A glutamate sits in a helix of the toxin ParE1/3/4 from Microcella, where acidic side chains meet hydrophobic ones. This toxin is the target of an 80-residue minibinder. All structures and outcomes here come from computational prediction, and none has been tested in the laboratory.

Target sequence: MSGAGRLLRVAAEAKDDLRQLLEWSGTSYGPGARDDYEELIEQAIMALLANPEVQGSRRRDELSRGVRSFHLRGVLRRTVSDPRHALYFRYDDRTLTLLRVLHERQDPRL

Starting binder: GMLRLMLERLNGDEPDATQAFYSIMFQRYQEARESYGLTPEQVAELEEYLAEKADEYEASGGSLPFDEEALEAFLERLVQ

Co-folded model of the target and the binder:
């Protein structure tokens, strides 16, 4: 099935978040762990593209109108046993925009 | 992986056509891995193929859409 569905957009801040996260994972736990975490994030993005309100997706309007979060533990596959990050995003009929990727202990209002 | 390939190429203010190209590439990559059950070696070959297509896209000035038929043909050869 080709051509249908929302487009993915990645905001500049989310790019920086991802770059830092994956570099940290690679330097701290090695390239295999980095690759596993990258795949986990990719799977989360695909789940949200299919259904932005999938189980695990939470409204976060207190952060900003239309913002939702999805903690990576919501991905059903378990190549990473204890992920500690959440995706923050917005969506409409045409796009899903990834806004931030933050550790659960970080203040999302940053 | 595909996410890092995209992050190396996107600056955050790309035209809609460029965003669409990379979004489609990302989604077809994920679907191919799932549909064909690719081995790690085949995933690496697919990633190399897609990196090459991204380079061609950028060299064209961003005028060529993502060629899904060519991808299908590549995948059929890849899994023989």
């Amino acid at each position: 099935m080709s051509g249908a569905g929302r487009l993915l957009r990645v905001a500049a801040e989310a790019k920086d978040d991802l770059r830092q996260l994956l570099e940290w994972s690679g330097t701290s736990y090695g390239p295999g762990a980095r690759d596993d975490y990258e795949e986990l994030i990719e799977q989360a993005i695909m789940a949200l593209l299919a259904n932005p309100e999938v189980q695990g997706s939470r409204r976060r309007d207190e952060l900003s109108r239309g913002v939702r979060s999805f903690h990576l533990r919501g991905v059903l596959r378990r190549t990473v046993s204890d992920p500690r990050h959440a995706l923050y995003f917005r969506y409409d009929d045409r796009t899903l925009t990834l806004l931030r990727v933050l550790h659960e202990r970080q203040d999302p209002r940053l | 992986g595909m996410l890092r390939l995209m992050l190396e190429r996107l600056n955050g203010d790309e035209p809609d056509a460029t965003q669409a190209f990379y979004s489609i590439m990302f989604q077809r990559y994920q679907e191919a891995r799932e549909s064909y059950g690719l081995t790690p070696e085949q995933v690496a070959e697919l990633e190399e193929y897609l990196a090459e297509k991204a380079d061609e896209y950028e060299a064209s000035g961003g005028s060529l859409p993502f060629d899904e038929e060519a991808l299908e043909a590549f995948l059929e050869r890849l899994v023989q």

The glutamate is target Glu42, and the binder's first two helices both reach it. Each mutant alters the binder and is compared with the current lead, initially the starting design.

## Mutant 1

How do Leu3 to Tyr and Asn11 to Asp affect binding?

Result: Predicted binding strength falls sharply. In the lead, helix 1's Leu3 nestles among target Leu18, Glu38, Ile41 and Glu42, while loop residue Asn11 makes a backbone hydrogen bond with target Lys15. The mutant cannot be placed reliably on the target. Tyrosine may be too bulky, but either mutation could be responsible.

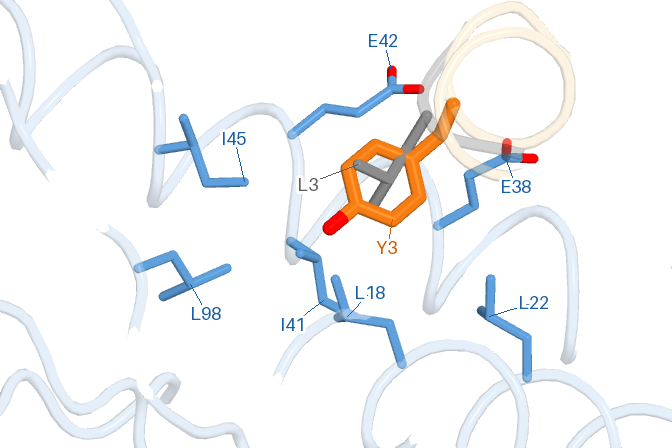
Leu3 to Tyr near target Leu18, Glu38, Ile41 and Glu42, with the old side chain gray, the new one orange and target residues blue. In every panel, a dashed line is a polar contact in that particular model; only those that persist from model to model count as bonds in the text.

## Mutant 2

Would you regret ordering Gly1 to Ser with Ala20 to Ile?

Result: Probably; predicted binding gets worse. At the binder's tip, serine only grazes target Glu38 and Glu42, as glycine does. In helix 2, Ala20 rests against target Leu7, but isoleucine hardly reaches it. The larger, branched side chain may fit poorly here.

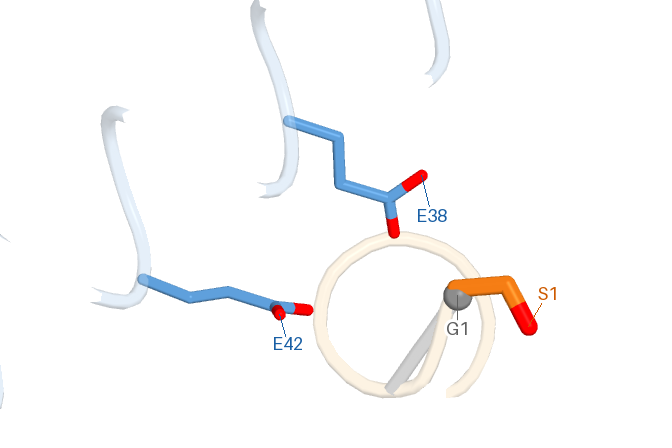
Gly1 to Ser beside target Glu38 and Glu42.

## Mutant 3

Would Ser23 to Val and Gln30 to Ser strengthen the binder's grip?

Result: No, the modelled grip is much weaker. Both sit in helix 2. Valine still lies against target Leu7 and Leu8 but lacks the hydroxyl that bonds Ser23 to the Leu8 backbone. Ser30 keeps contact with target Met46 but loses glutamine's hydrogen bond to Glu42. A new salt bridge from binder Arg33 to target Glu42 apparently cannot compensate.

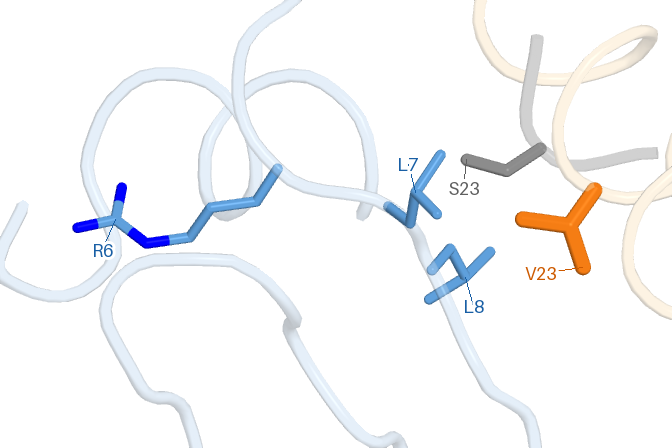
Ser23 to Val beside target Arg6, Leu7 and Leu8.

## Mutant 4

Suppose Arg28 to Gln, Arg33 to Glu and Glu68 to Asp were present. Would this be a poorer binder?

Result: Yes, it is predicted to be poorer. Helix 2's Arg33 forms a salt bridge with target Glu39, which glutamate cannot keep. This charge reversal near an acidic surface is the likeliest cause, since Arg28 loses only a faint touch on the target's N-terminus and position 68, in helix 4, stays off the interface.

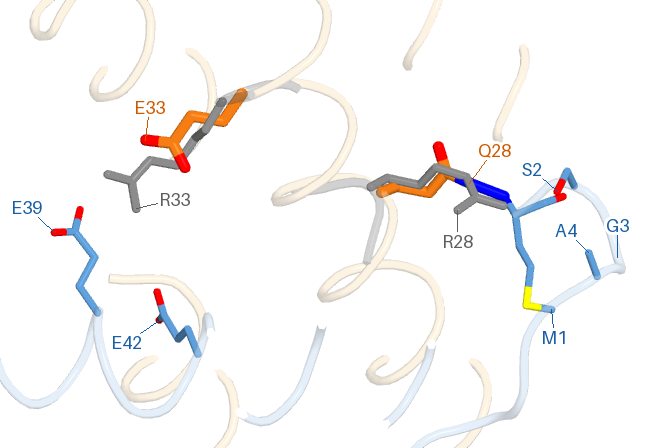
Arg33 to Glu and Arg28 to Gln, with target Met1, Gly3, Glu39 and Glu42.

## Mutant 5

Is Phe26 to Gly with Arg28 to Leu a gain-of-affinity change?

Result: No, it greatly reduces predicted affinity. In the lead, Phe26 extends from helix 2 onto target Leu8, Glu42, Ile45 and Met46, whereas Arg28 is peripheral. No dependable binding arrangement emerges for the mutant. Glycine probably leaves that largely hydrophobic patch uncovered and may also loosen the helix.

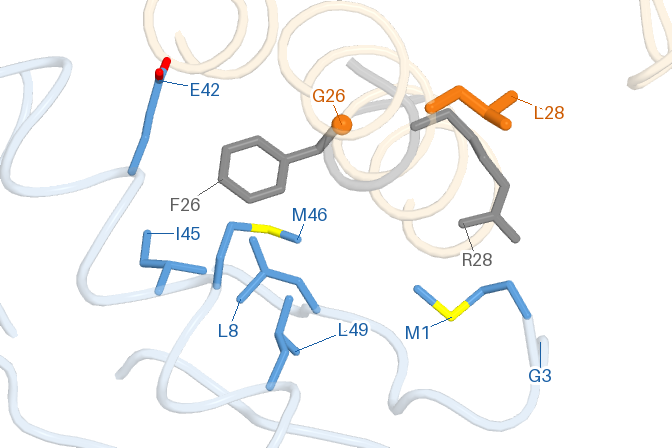
Phe26 to Gly and Arg28 to Leu, with target Met1, Leu8, Ile45 and Met46.

## Mutant 6

What impact do Leu7 to Phe and Glu68 to Asp have on binding?

Result: Computed binding strength decreases. Binder Leu7, in helix 1, lies against target Lys15 and Leu18, and phenylalanine extends this to Arg19 and Leu22. However, binder Leu3 loses target Leu18 and picks up Ile45. With position 68 still off the interface, the ring may be pushing helix 1 out of place.

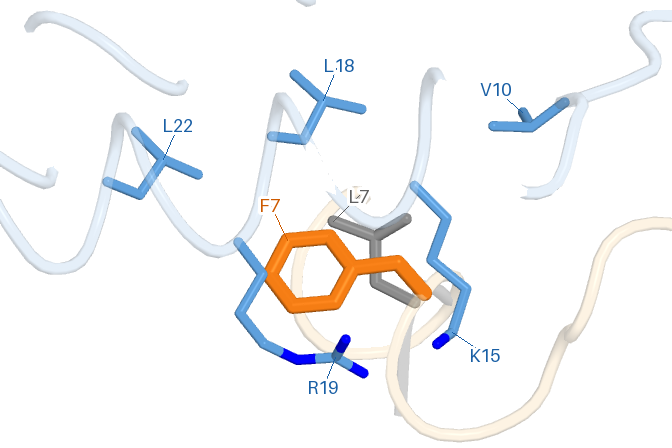
Leu7 to Phe among target Lys15, Leu18, Arg19 and Leu22.

## Mutant 7

Would ordering Arg4 to Lys, Phe26 to Ser and Glu31 to Ala be cause for regret?

Result: Probably; binding is predicted to get far worse. In the lead, helix 1's Arg4 leans on target Leu22 and Arg34 and forms salt bridges with Asp35 and Glu38. Binder Glu31 merely skims target Met1. The mutant's placement is too uncertain to read. Lysine preserves the charge, so losing the Phe26 ring is the stronger suspect.

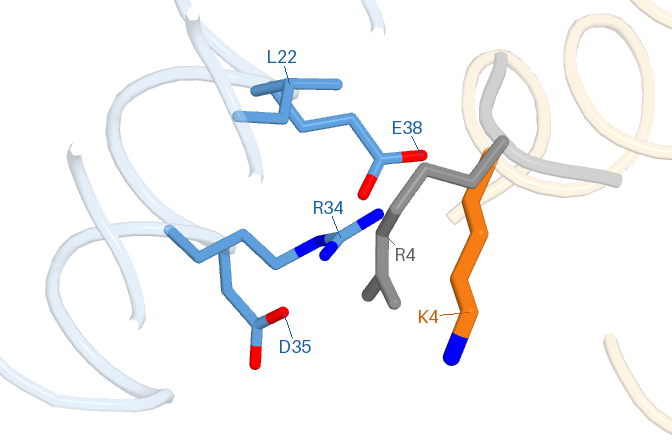
Arg4 to Lys near target Leu22, Arg34, Asp35 and Glu38.

## Mutant 8

Would Tyr22 to Phe and Gln27 to Met tighten the binder's hold?

Result: No, predicted binding stays roughly where it was, and the lead stands. Position 22, in helix 2, makes no lasting target contact with either ring. Methionine keeps Gln27's contact with target Leu49 but gives up Met46 and a hydrogen bond to the Arg6 backbone, suggesting that this bond is dispensable.

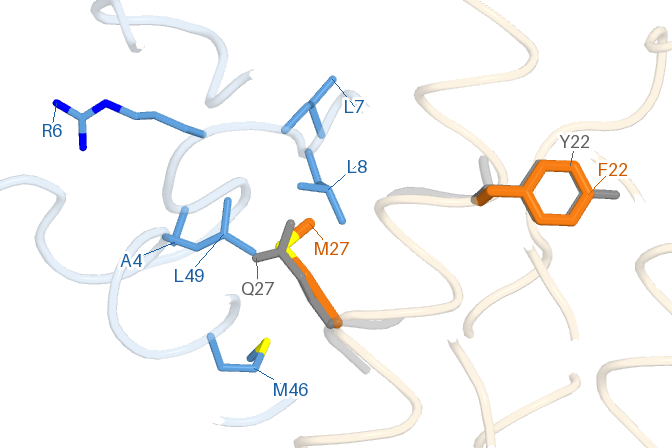
Gln27 to Met and Tyr22 to Phe, with target Arg6, Met46 and Leu49.

## Mutant 9

With Leu3 to Lys, Phe26 to Tyr and Arg33 to His, would the design bind more poorly?

Result: Yes, much more poorly in the prediction, which finds no trustworthy placement. Lysine puts a charge where Leu3 meets target Leu18 and Ile41, tyrosine adds a hydroxyl over a mostly hydrophobic patch, and histidine is ill suited to a salt bridge with target Glu39. Any of these could contribute.

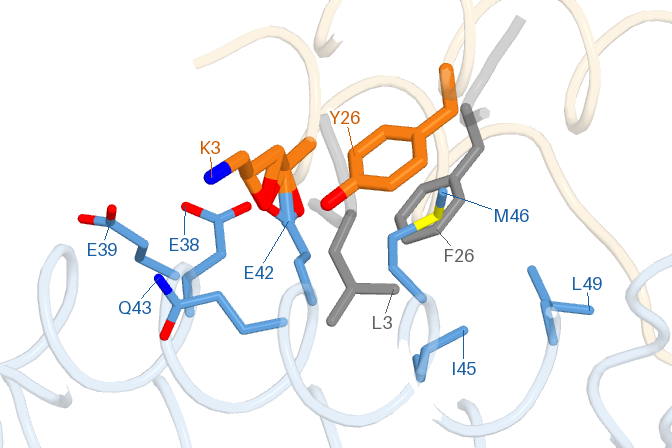
Leu3 to Lys and Phe26 to Tyr, with target Glu38, Glu42, Ile45 and Met46.

## Mutant 10

Do Phe26 to Ile and Arg28 to Gly bring a gain in affinity?

Result: No, modelled affinity drops steeply. Isoleucine loses target Leu8, Ile45 and Met46 and only brushes Glu42. Gly28 makes no lasting contact, and binder Leu3 slips off target Leu18. Hydrophobicity alone seems insufficient at position 26, where the ring's reach and shape probably matter.

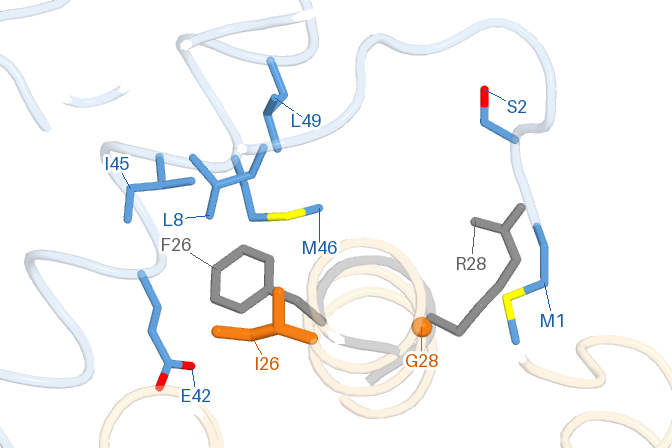
Phe26 to Ile and Arg28 to Gly, with target Met1, Leu8, Glu42, Ile45 and Met46.

## Mutant 11

What do Asn11 to Lys and Glu14 to Asp do to binding strength?

Result: Predicted binding strength increases, and this becomes the current lead. Both lie in the loop after helix 1. Lys11 loses the backbone hydrogen bond to target Lys15 and only grazes it, while Asp14 gains a faint touch on target Arg9. These contacts do not explain the gain.

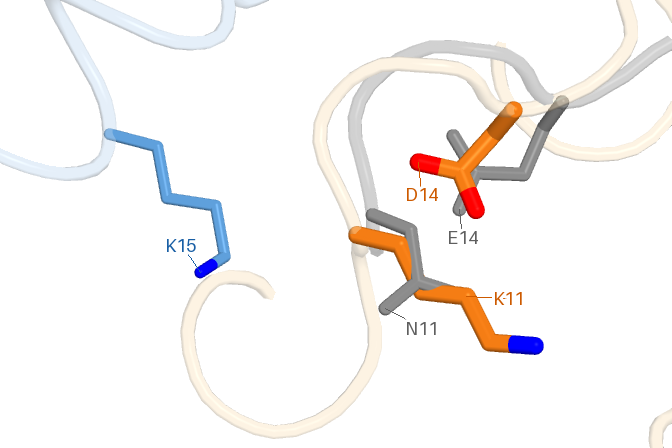
Asn11 to Lys and Glu14 to Asp, with target Lys15.

## Mutant 12

Are Lys11 to Glu and Gln30 to His mutations you would regret ordering?

Result: No, they improve predicted binding, and both are carried forward. Like glutamine, His30 hydrogen bonds to target Glu42 and lies against it and Met46; its stiffer ring may hold that arrangement better. Glu11 still only skims target Lys15, though opposite charges could help. Neither mutation can be credited alone.

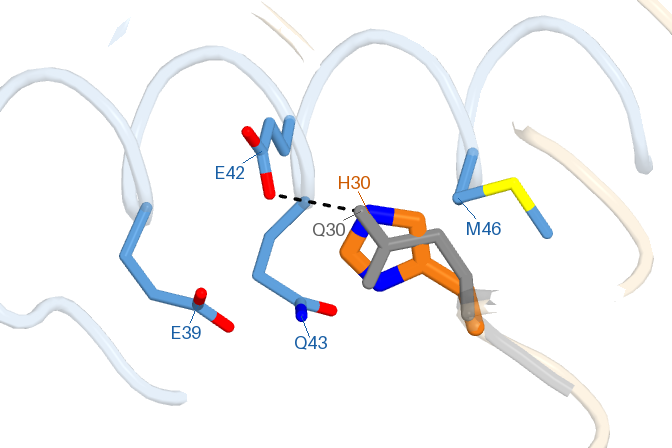
Gln30 to His near target Glu39, Glu42, Gln43 and Met46.

## Mutant 13

Would Met6 to Phe, Glu11 to Phe and Gln27 to Tyr strengthen the grip?

Result: No, they weaken the computed grip. Tyr27 keeps glutamine's contacts and adds target Met46 and Ala4, with a hydrogen bond to the latter's backbone. But position 6, in helix 1, loses its light touch on target Leu8, and Phe11 only skims target Lys15. Binder Arg4 leaves target Leu22, and binder Leu10 loses its backbone bond to Lys15. Losses around helix 1 may outweigh the gains.

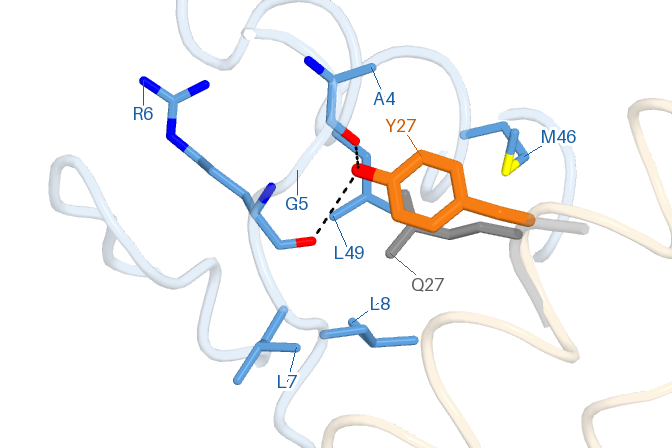
Gln27 to Tyr near target Ala4, Arg6, Met46 and Leu49.

## Mutant 14

Suppose Met2 to Ile, Glu52 to Arg and Tyr57 to Phe were present. Would binding be poorer?

Result: No, it is predicted to be better, and this mutant becomes the current lead. At the start of helix 1, Ile2 keeps the backbone hydrogen bond to target Glu42 and now also nestles against it. Binder Leu10 trades its bond to target Lys15 for contact with Val10. Positions 52 and 57, in helix 3, stay off the interface but could help indirectly.

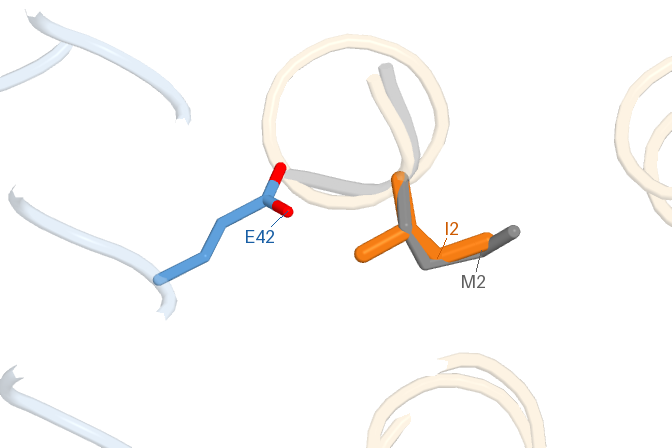
Met2 to Ile beside target Glu42.

## Mutant 15

Is Glu8 to Leu with Ser23 to Val a gain-of-affinity pair?

Result: No, expected affinity is greatly reduced. Position 8, in helix 1, loses a slight contact with target Arg19. Valine again removes the hydrogen bond to the target's Leu8 backbone and this time also loses target Leu7. Binder Ile2 and Leu7 shed contacts too. Both mutants carrying Val23 fare badly, which implicates the missing hydroxyl without isolating it.

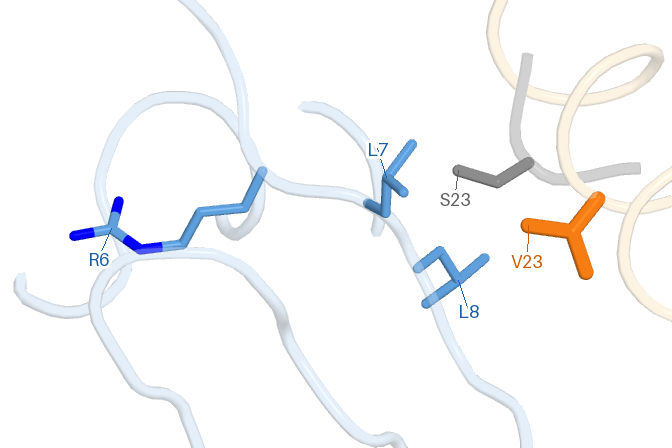
Ser23 to Val alongside target Arg6, Leu7 and Leu8.

## Mutant 16

How do Leu3 to Met, Arg4 to Gln and Arg33 to Asn affect binding?

Result: Predicted binding strength decreases greatly. Methionine preserves Leu3's contacts. Gln4 keeps the backbone hydrogen bond to target Glu38 but no longer lies against Leu22, Arg34 or Glu38, and Asn33 loses the salt bridge to target Glu39. Removing long, positive side chains beside this acidic helix is the likelier cause.

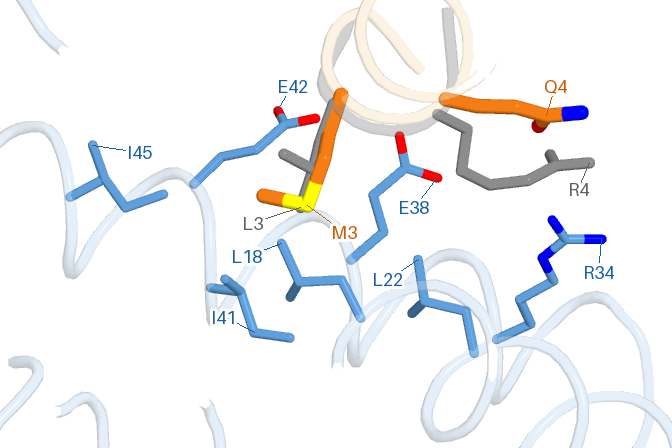
Leu3 to Met and Arg4 to Gln, with target Leu18, Leu22, Arg34 and Glu38.

## What the target wants

The best design is mutant 14, predicted to bind far better than the start, with a confidently modelled interface. It carries Met2 to Ile, Asn11 to Glu, Glu14 to Asp, Gln30 to His, Glu52 to Arg and Tyr57 to Phe.

Final binder: GILRLMLERLEGDDPDATQAFYSIMFQRYHEARESYGLTPEQVAELEEYLARKADEFEASGGSLPFDEEALEAFLERLVQ

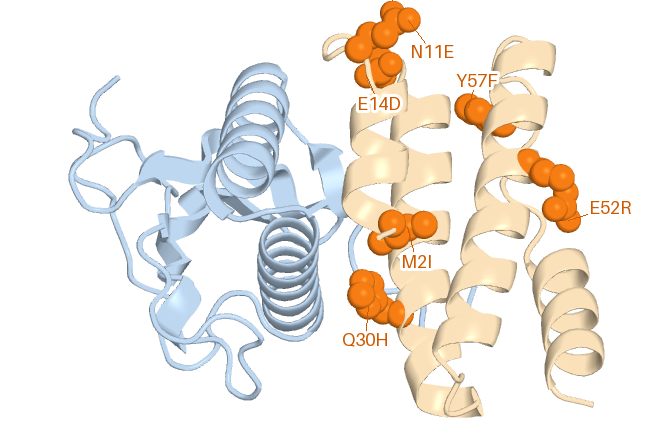
The final complex, with the target pale blue, the binder pale orange and side chains that differ from the start as orange spheres.

Because every mutant combines mutations, preferences at single positions are inferences. The predictions favor a first helix whose opening backbone hydrogen bonds to target Glu38 and Glu42, with isoleucine at position 2, leucines at 3 and 7 against target Leu18, and arginine at 4.

In helix 2, they favor a small Ala20 against target Leu7, a Ser23 hydroxyl bonded to the target's Leu8 backbone, and a Phe26 ring over target Leu8, Ile45 and Met46. Position 30 suits a hydrogen-bonding partner for target Glu42, such as histidine, and Arg33 complements target Glu39. Positions 11, 22 and 27 appear more forgiving.

The predictions argue against aromatic bulk at positions 3 and 7, valine at 23, replacing Phe26, and removing the positive charges at 4 and 33.